Designing a minibinder for the hydrophobin DewB

The target is the class I hydrophobin DewB from Emericella nidulans.

Target sequence: DKFPVPDSITVAEGSSKCGDQAQLSCCNDVKYGGDTTVVQKGIAAGLLSDLLGAGSAAEGLGAFSGCSKLDISLLIGIEDILNQKCKQNIACCAKSGGSADGDLVGATLPCIALGSIL

Starting binder: MLVIEALVLVKEENAKEFVERIKKAKDEVGAKEIDAMAIDAGDRSIIVVTARFEAKNEKEREEKKDKKKEKIIELLEKVEGIEEDEIIIKVIEN

Predicted starting complex, target first:
């Protein structure tokens, strides 16, 4: 996995990192490859890159597919270890307006690898 | 299909409005679909944008990618709330 999540991270901690405007998700596949361009808008540019960590700015962006929500439920508790609940790609994805099915389609929703933003 | 994703920084108080503005910009950039989400980072929010453009094959993707990338940059630079920082753009390979 290109962006492993530490084995100590709980579902609650992952959900907290995604925030209330994104959805902690488990995705079957991801394609990270692509050309990256950085457009600097000012002399003191670099705050975004600093928040994302050195050398990993756009690395966590990709086309994620086959995503399912990792919501707190009867089967997923807040203290459960995240890597035990998702053996695949762990991401923060946009909340779907039409999220009646449990799967998030990758390329039409923004997602970013959780491990790339910890 | 041509997929372009971008990251920008906004102040936290502007994030919701910024996201909603991007979601309505499909026709402005000529995208089949565009969407955005916000990741909290203290007094700032990182906005993740994904846009999908029609492209039938690799040749069409290569022909369109620079122009569509410019369209996304132009959009992001004009939306109220963007920080004077950087825009990170990635053209996703299928």
């Amino acid at each position: 996995d290109k962006f492993p999540v530490p084995d100590s991270i709980t579902v609650a901690e992952g959900s907290s990192k995604c925030g209330d405007q994104a959805q902690l998700s488990c995705c079957n596949d991801v394609k990270y490859g692509g050309d990256t361009t950085v457009v600097q808008k000012g002399i003191a540019a670099g705050l975004l890159s600093d928040l994302l960590g050195a050398g990993s700015a756009a690395e966590g962006l990709g086309a994620f597919s086959g995503c399912s929500k990792l919501d707190i439920s009867l089967l997923i508790g807040i203290e459960d270890i995240l890597n035990q609940k998702c053996k695949q790609n762990i991401a923060c994805c946009a909340k779907s307006g039409g999220s009646a099915d449990g799967d998030l389609v990758g390329a039409t929703l923004p997602c970013i690898a959780l491990g790339s933003i910890l | 299909m041509l997929v372009i994703e971008a990251l920008v920084l906004v102040k936290e108080e502007n994030a919701k409005e910024f996201v909603e503005r991007i979601k309505k910009a499909k026709d402005e950039v000529g995208a089949k679909e565009i969407d955005a989400m916000a990741i909290d980072a203290g007094d700032r929010s990182i906005i993740v944008v994904t846009a999908r453009f029609e492209a039938k094959n690799e040749k069409e993707r290569e022909e369109k990618k620079d122009k569509k990338k410019e369209k996304i940059i132009e959009l992001l630079e004009k939306v109220e709330g963007i920080e004077e920082d950087e825009i990170i753009i990635k053209v996703i390979e299928n």

Every structure and outcome here is a computed prediction, not a measurement.

True or false: I89V strengthens binding to the target. Prediction: false; binding is essentially unchanged. Binder position 89, in strand 4, pairs with the target's Thr37 through backbone hydrogen bonding, which valine maintains just as isoleucine does. The starting design remains the current lead, and only an improvement will replace it.

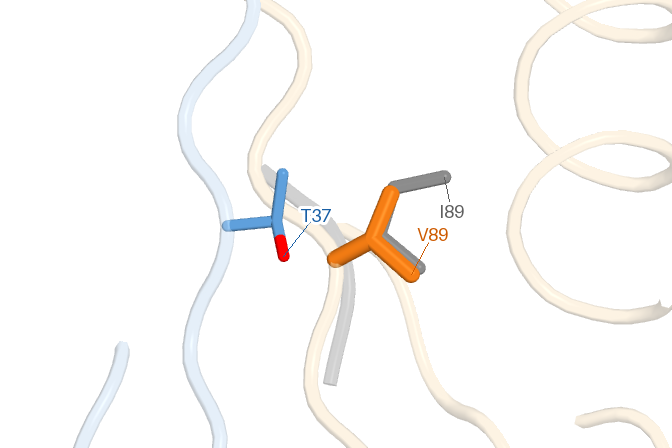
I89V beside target Thr37, with the old side chain in gray, the new one in orange and the target in blue. The close-ups each come from a single predicted structure, whose polar contacts are dashed; only those that persist from model to model count as bonds in the text.

If we make A36L, do we lose affinity? Prediction: no, affinity is kept. Ala36, in binder strand 2, only grazes the target's Pro110, and leucine only grazes its Ala94. The extra bulk seems to find little to grip.

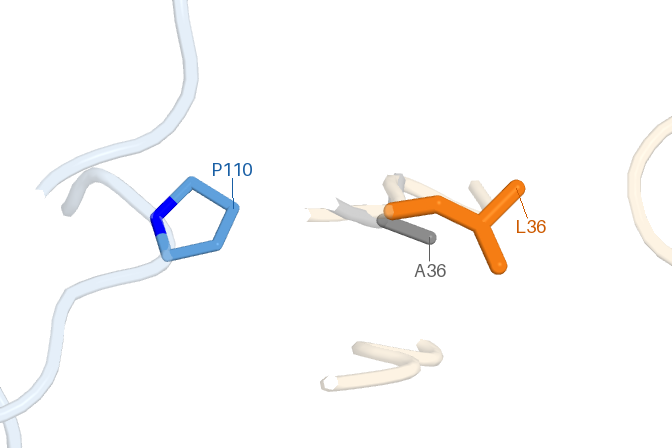
A36L near target Pro110.

What happens to binding in the R52H variant? Prediction: it likely stays put. Arg52, in binder strand 3, rests against target Ala107 and Thr108. The shorter histidine keeps only Thr108, suggesting that the reach to Ala107 is dispensable.

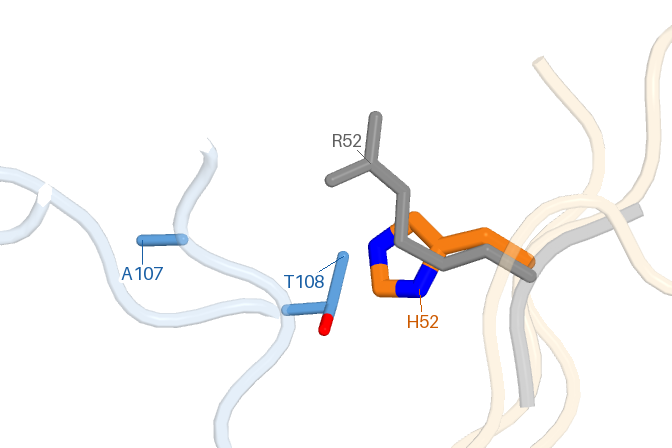
R52H with target Ala107 and Thr108.

True or false: E33T tightens binding. Prediction: false; it is about the same. Glu33, in binder strand 2, lies against target Thr108, which the smaller threonine hardly reaches. That contact apparently contributes little.

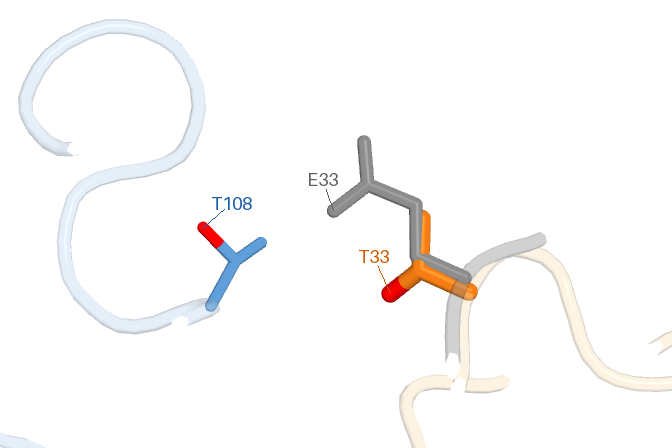
E33T next to target Thr108.

If we make V3L, do we lose affinity? Prediction: no, we gain it. Val3, in binder strand 1, has no consistent partner, whereas leucine, one carbon longer, reaches the target's Ala63. Burying a little more nonpolar surface is a plausible reason for the gain. This variant becomes the current lead.

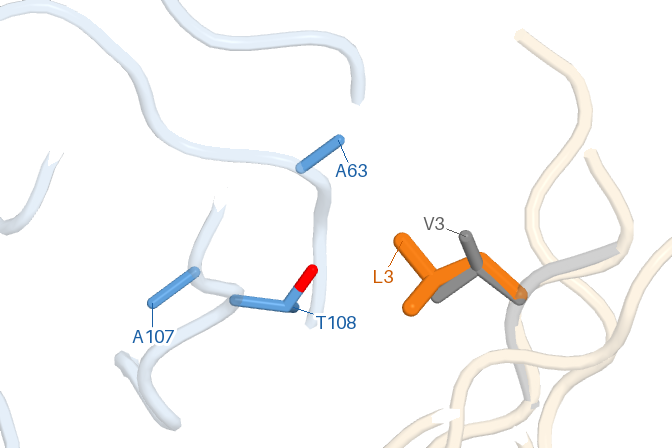
V3L with target Ala63, Ala107 and Thr108.

What happens when D35N, M37I and E84F come together? Prediction: binding likely goes down. In binder strand 2, Asn35 keeps the aspartate's contact with target Pro110, while Ile37 gives up the methionine's contacts with target Cys92 and Cys111 and picks up Ala22. In a binder loop, Phe84 settles against target Lys41, which glutamate only brushed. Strand 1 also loses packing against target Leu47 and Leu61. This variant cannot tell us which mutation is responsible.

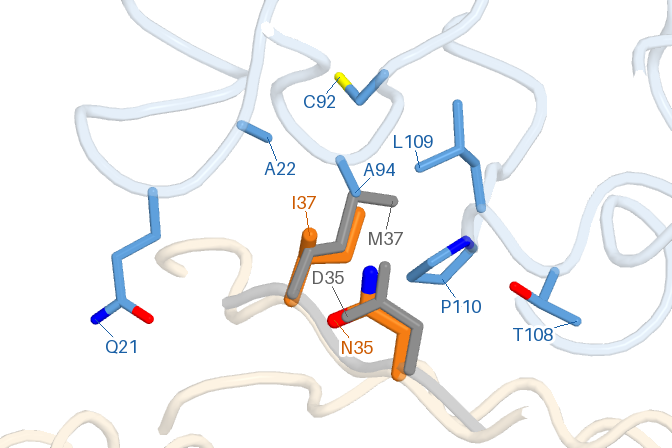
M37I and D35N among target residues including Ala22, Cys92, Ala94 and Pro110.

True or false: E77K strengthens binding. Prediction: false; binding hardly moves. Glu77, in binder helix 2, sits against target Lys41, while lysine leaves that partner and just skims target Val39. Placing like charges near each other can be costly, but a flexible lysine may simply turn away.

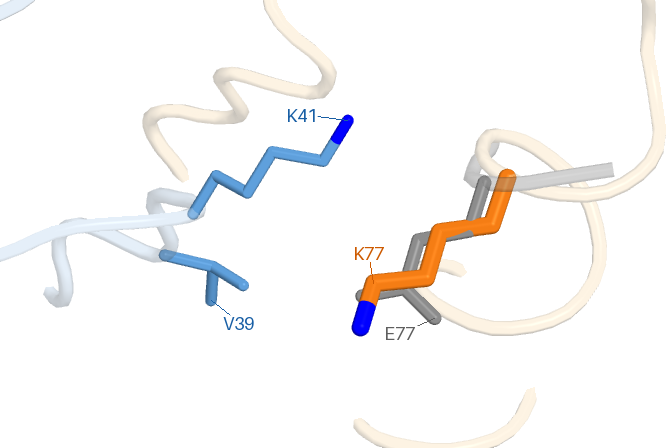
E77K with target Val39 and Lys41.

Does A38Y cost us affinity? Prediction: yes, affinity falls. Both alanine and tyrosine at this strand 2 position touch target Gln21, so the ring gains no new partner. Meanwhile, its binder neighbors Met37 and Ile39 lose contact with target Cys92. The bulky ring may be propping the surfaces apart.

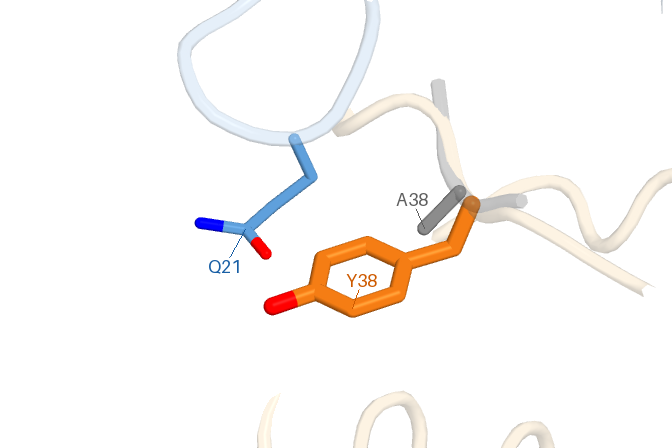
A38Y beside target Gln21.

What happens to binding in the M37A variant? Prediction: it likely goes down. The binder's Met37 spreads across a largely nonpolar target patch formed by Cys92, Cys93, Ala94, Pro110 and Cys111. Alanine reaches only Ala94, probably leaving the patch poorly covered.

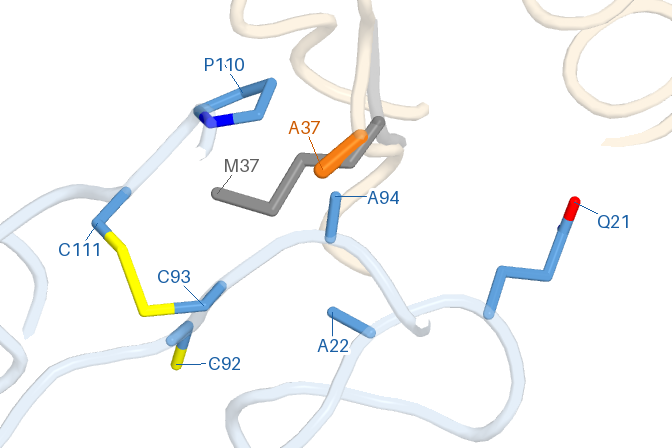
M37A facing the target patch around Cys92, Ala94 and Pro110.

True or false: M37V strengthens binding. Prediction: true, binding improves. Valine lets go of target Cys92 and Cys111, but keeps Cys93, Ala94 and Pro110 and adds Ala22. Its branched side chain suits a strand, has less flexibility to lose than methionine and covers more than alanine, which may explain the advantage. M37V joins V3L in the current lead.

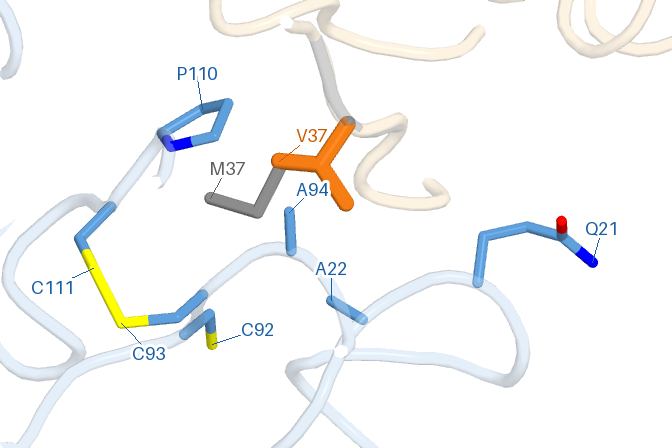
M37V with target residues including Ala22, Cys93, Ala94 and Pro110.

If we combine L7Q, V48L and I89N, do we lose affinity? Prediction: yes, it falls sharply. Leu7, in binder strand 1, contacts target Ala57, Leu61 and Ile112. Glutamine trades Ile112 for the target's Leu48 and hydrogen bonds to the Ala57 backbone, bringing a polar group into a greasy area. In strand 3, the binder's new Leu48 keeps target Pro110 but swaps Ile112 for Leu61 and Cys111. Binder Asn89 still pairs with target Thr37, although asparagine is less suited to a strand. Polarity, crowding and a less stable strand could all contribute.

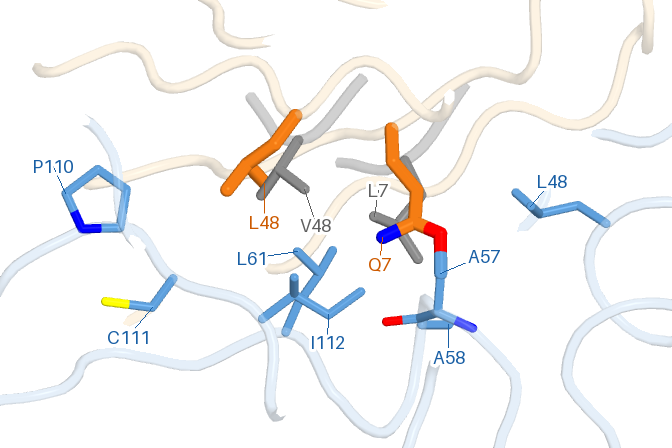
L7Q and V48L with target residues including Ala57, Leu61, Pro110 and Ile112.

What happens with E5Q, D40P and T50S together? Prediction: binding likely goes up. Gln5, in binder strand 1, keeps the glutamate's contacts with target Leu61 and the Gly62 backbone. In strand 2, binder Asp40 only skirted the target's Lys17 to Asp20 stretch, whereas proline nestles against Cys18 and Gly19 and removes a negative charge near Asp20. In strand 3, binder Ser50 stays on target Pro110 and hydrogen bonds to the backbone of target Thr108, where threonine simply packed. Any of these could help, and all three are carried into the current lead.

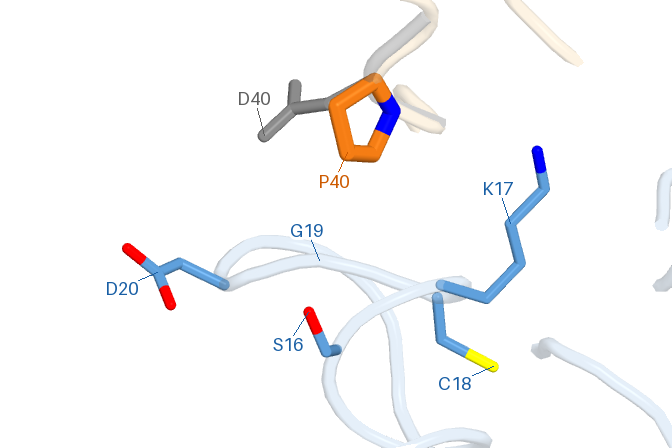
D40P alongside target residues Ser16 through Asp20.

True or false: combining L7A, I89V and V91I strengthens binding. Prediction: false; binding gets weaker. Binder positions 89 and 91 keep their backbone pairing with target Thr37 and Asp35. Binder Ala7 still touches target Leu61 but exchanges Ile112 for Leu48. Since I89V alone was neutral in the starting design, the lost bulk at position 7 is a reasonable suspect, though no variant isolates it.

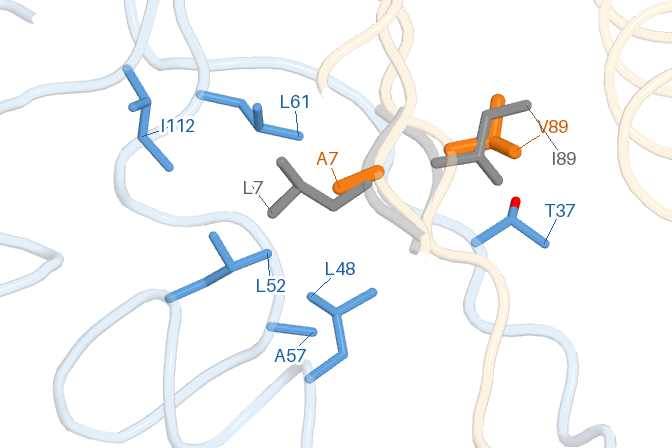
L7A and I89V with target residues including Thr37, Leu48, Leu61 and Ile112.

If we make K65R, do we lose affinity? Prediction: no, it holds. Lys65, in binder helix 2, forms a salt bridge with the target's Asp35, which arginine scarcely touches. Either the bridge is worth little, or new contacts elsewhere with target Val105 and Ala107 compensate.

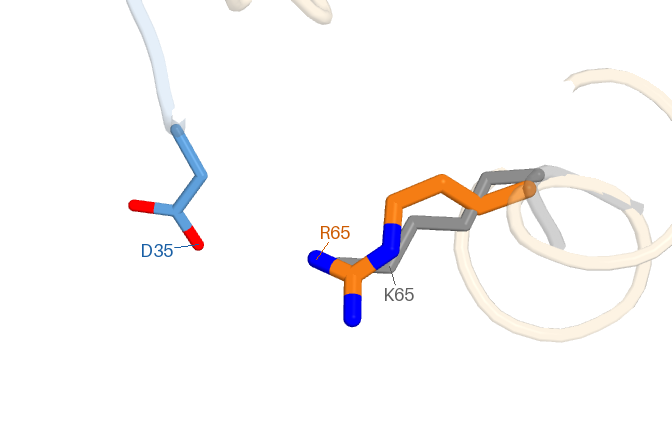
K65R near target Asp35.

What happens in the variant carrying A36M, K65R and D85Y? Prediction: binding likely drops. Binder position 36 stays on the fringe, and Arg65 again forgoes the salt bridge. The binder's loop residue Asp85 had paired with the backbone of target Lys41 and hydrogen bonded to that of Gly46, Leu47 and Leu48, where a helix begins. Tyrosine loses this network and pairs with target Val39 as the binder shifts position. A small, negative side chain suits the start of a helix, so D85Y is the likeliest cause, though it is not tested alone.

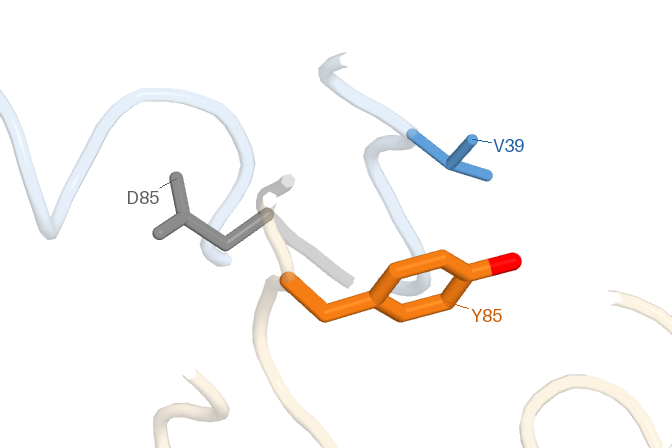
D85Y near target Val39, with the old binder overlaid on the new pose.

True or false: V91R improves binding. Prediction: false; it is essentially unchanged. Valine and arginine both pair with the target's Asp35 through the backbone of binder strand 4. The added positive charge forms no salt bridge with it, so the side chain seems to matter little.

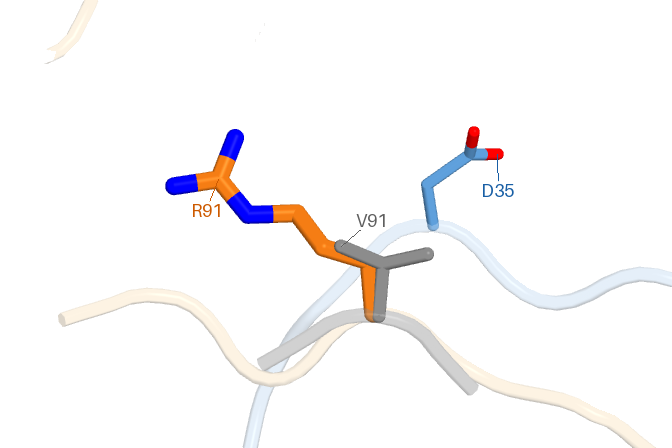
V91R beside target Asp35.

Do we give up affinity with E86D? Prediction: yes, slightly. Glu86, in binder strand 4, lies against target Val38, Gly46 and Leu48 and hydrogen bonds to Ser49. Aspartate retains Val38 and a hydrogen bond to the Gly46 backbone, but meets Gln40 and Ala45 in place of Leu48 and Ser49. With the charge unchanged, shorter reach is the probable explanation.

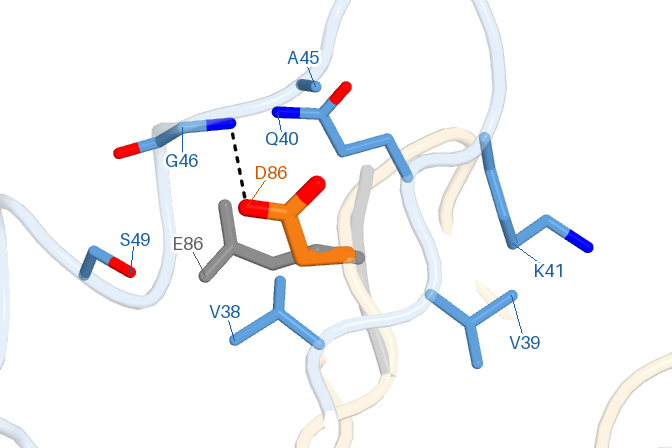
E86D among target residues including Val38, Gln40, Gly46 and Ser49.

What happens to binding in the V37I variant? Prediction: it likely stays level. Isoleucine touches the same target residues as valine: Ala22, Cys93, Ala94 and Pro110. The patch appears to accept either branched side chain, hinting that M37I was not the problem when combined with D35N and E84F. The current lead keeps valine.

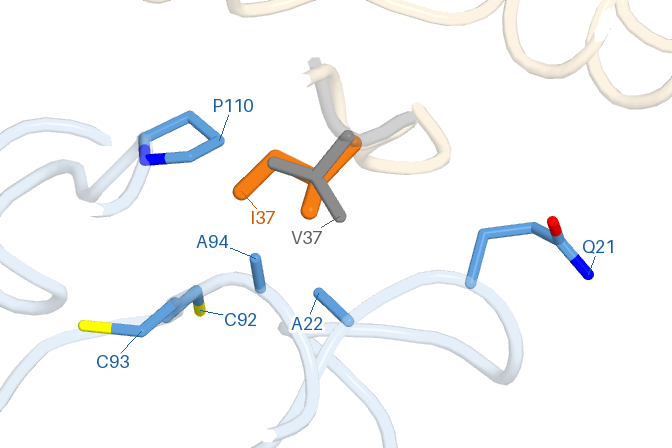
V37I facing target residues including Ala22, Cys93, Ala94 and Pro110.

The best design overall carries V3L, E5Q, M37V, D40P and T50S. It is predicted to bind far better than the starting design, and its interface is modelled with confidence.

Final binder: MLLIQALVLVKEENAKEFVERIKKAKDEVGAKEIDAVAIPAGDRSIIVVSARFEAKNEKEREEKKDKKKEKIIELLEKVEGIEEDEIIIKVIEN

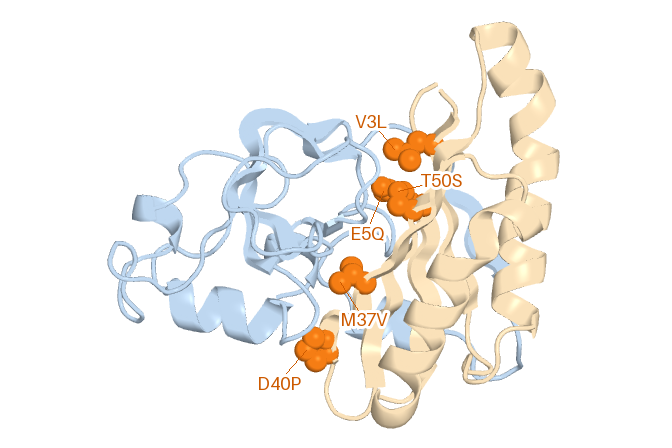
The final complex, with the target in pale blue, the binder in pale orange and side chains that differ from the start as orange spheres.

So what does DewB want from a binder? The predictions favor backbone pairing from binder residues 85, 87, 89 and 91 along the target's Asp35 to Lys41 stretch, supported by aspartate at 85 and the longer glutamate at 86. Across the binder's sheet, they favor well-sized nonpolar side chains: leucine at 3 to reach target Ala63, probably leucine at 7 for target Leu61 and Ile112, and valine or isoleucine at 37 for the patch around target Ala94 and Pro110. Binder Gln5, Pro40 and Ser50 are favored as a set, while positions 33, 36, 52, 65 and 77 tolerate the single mutations tried.

The predictions argue against alanine at binder position 37 and a bulky ring at 38. With less certainty, because these mutations came in combinations, they also argue against a polar or tiny residue at 7 and an aromatic one at 85.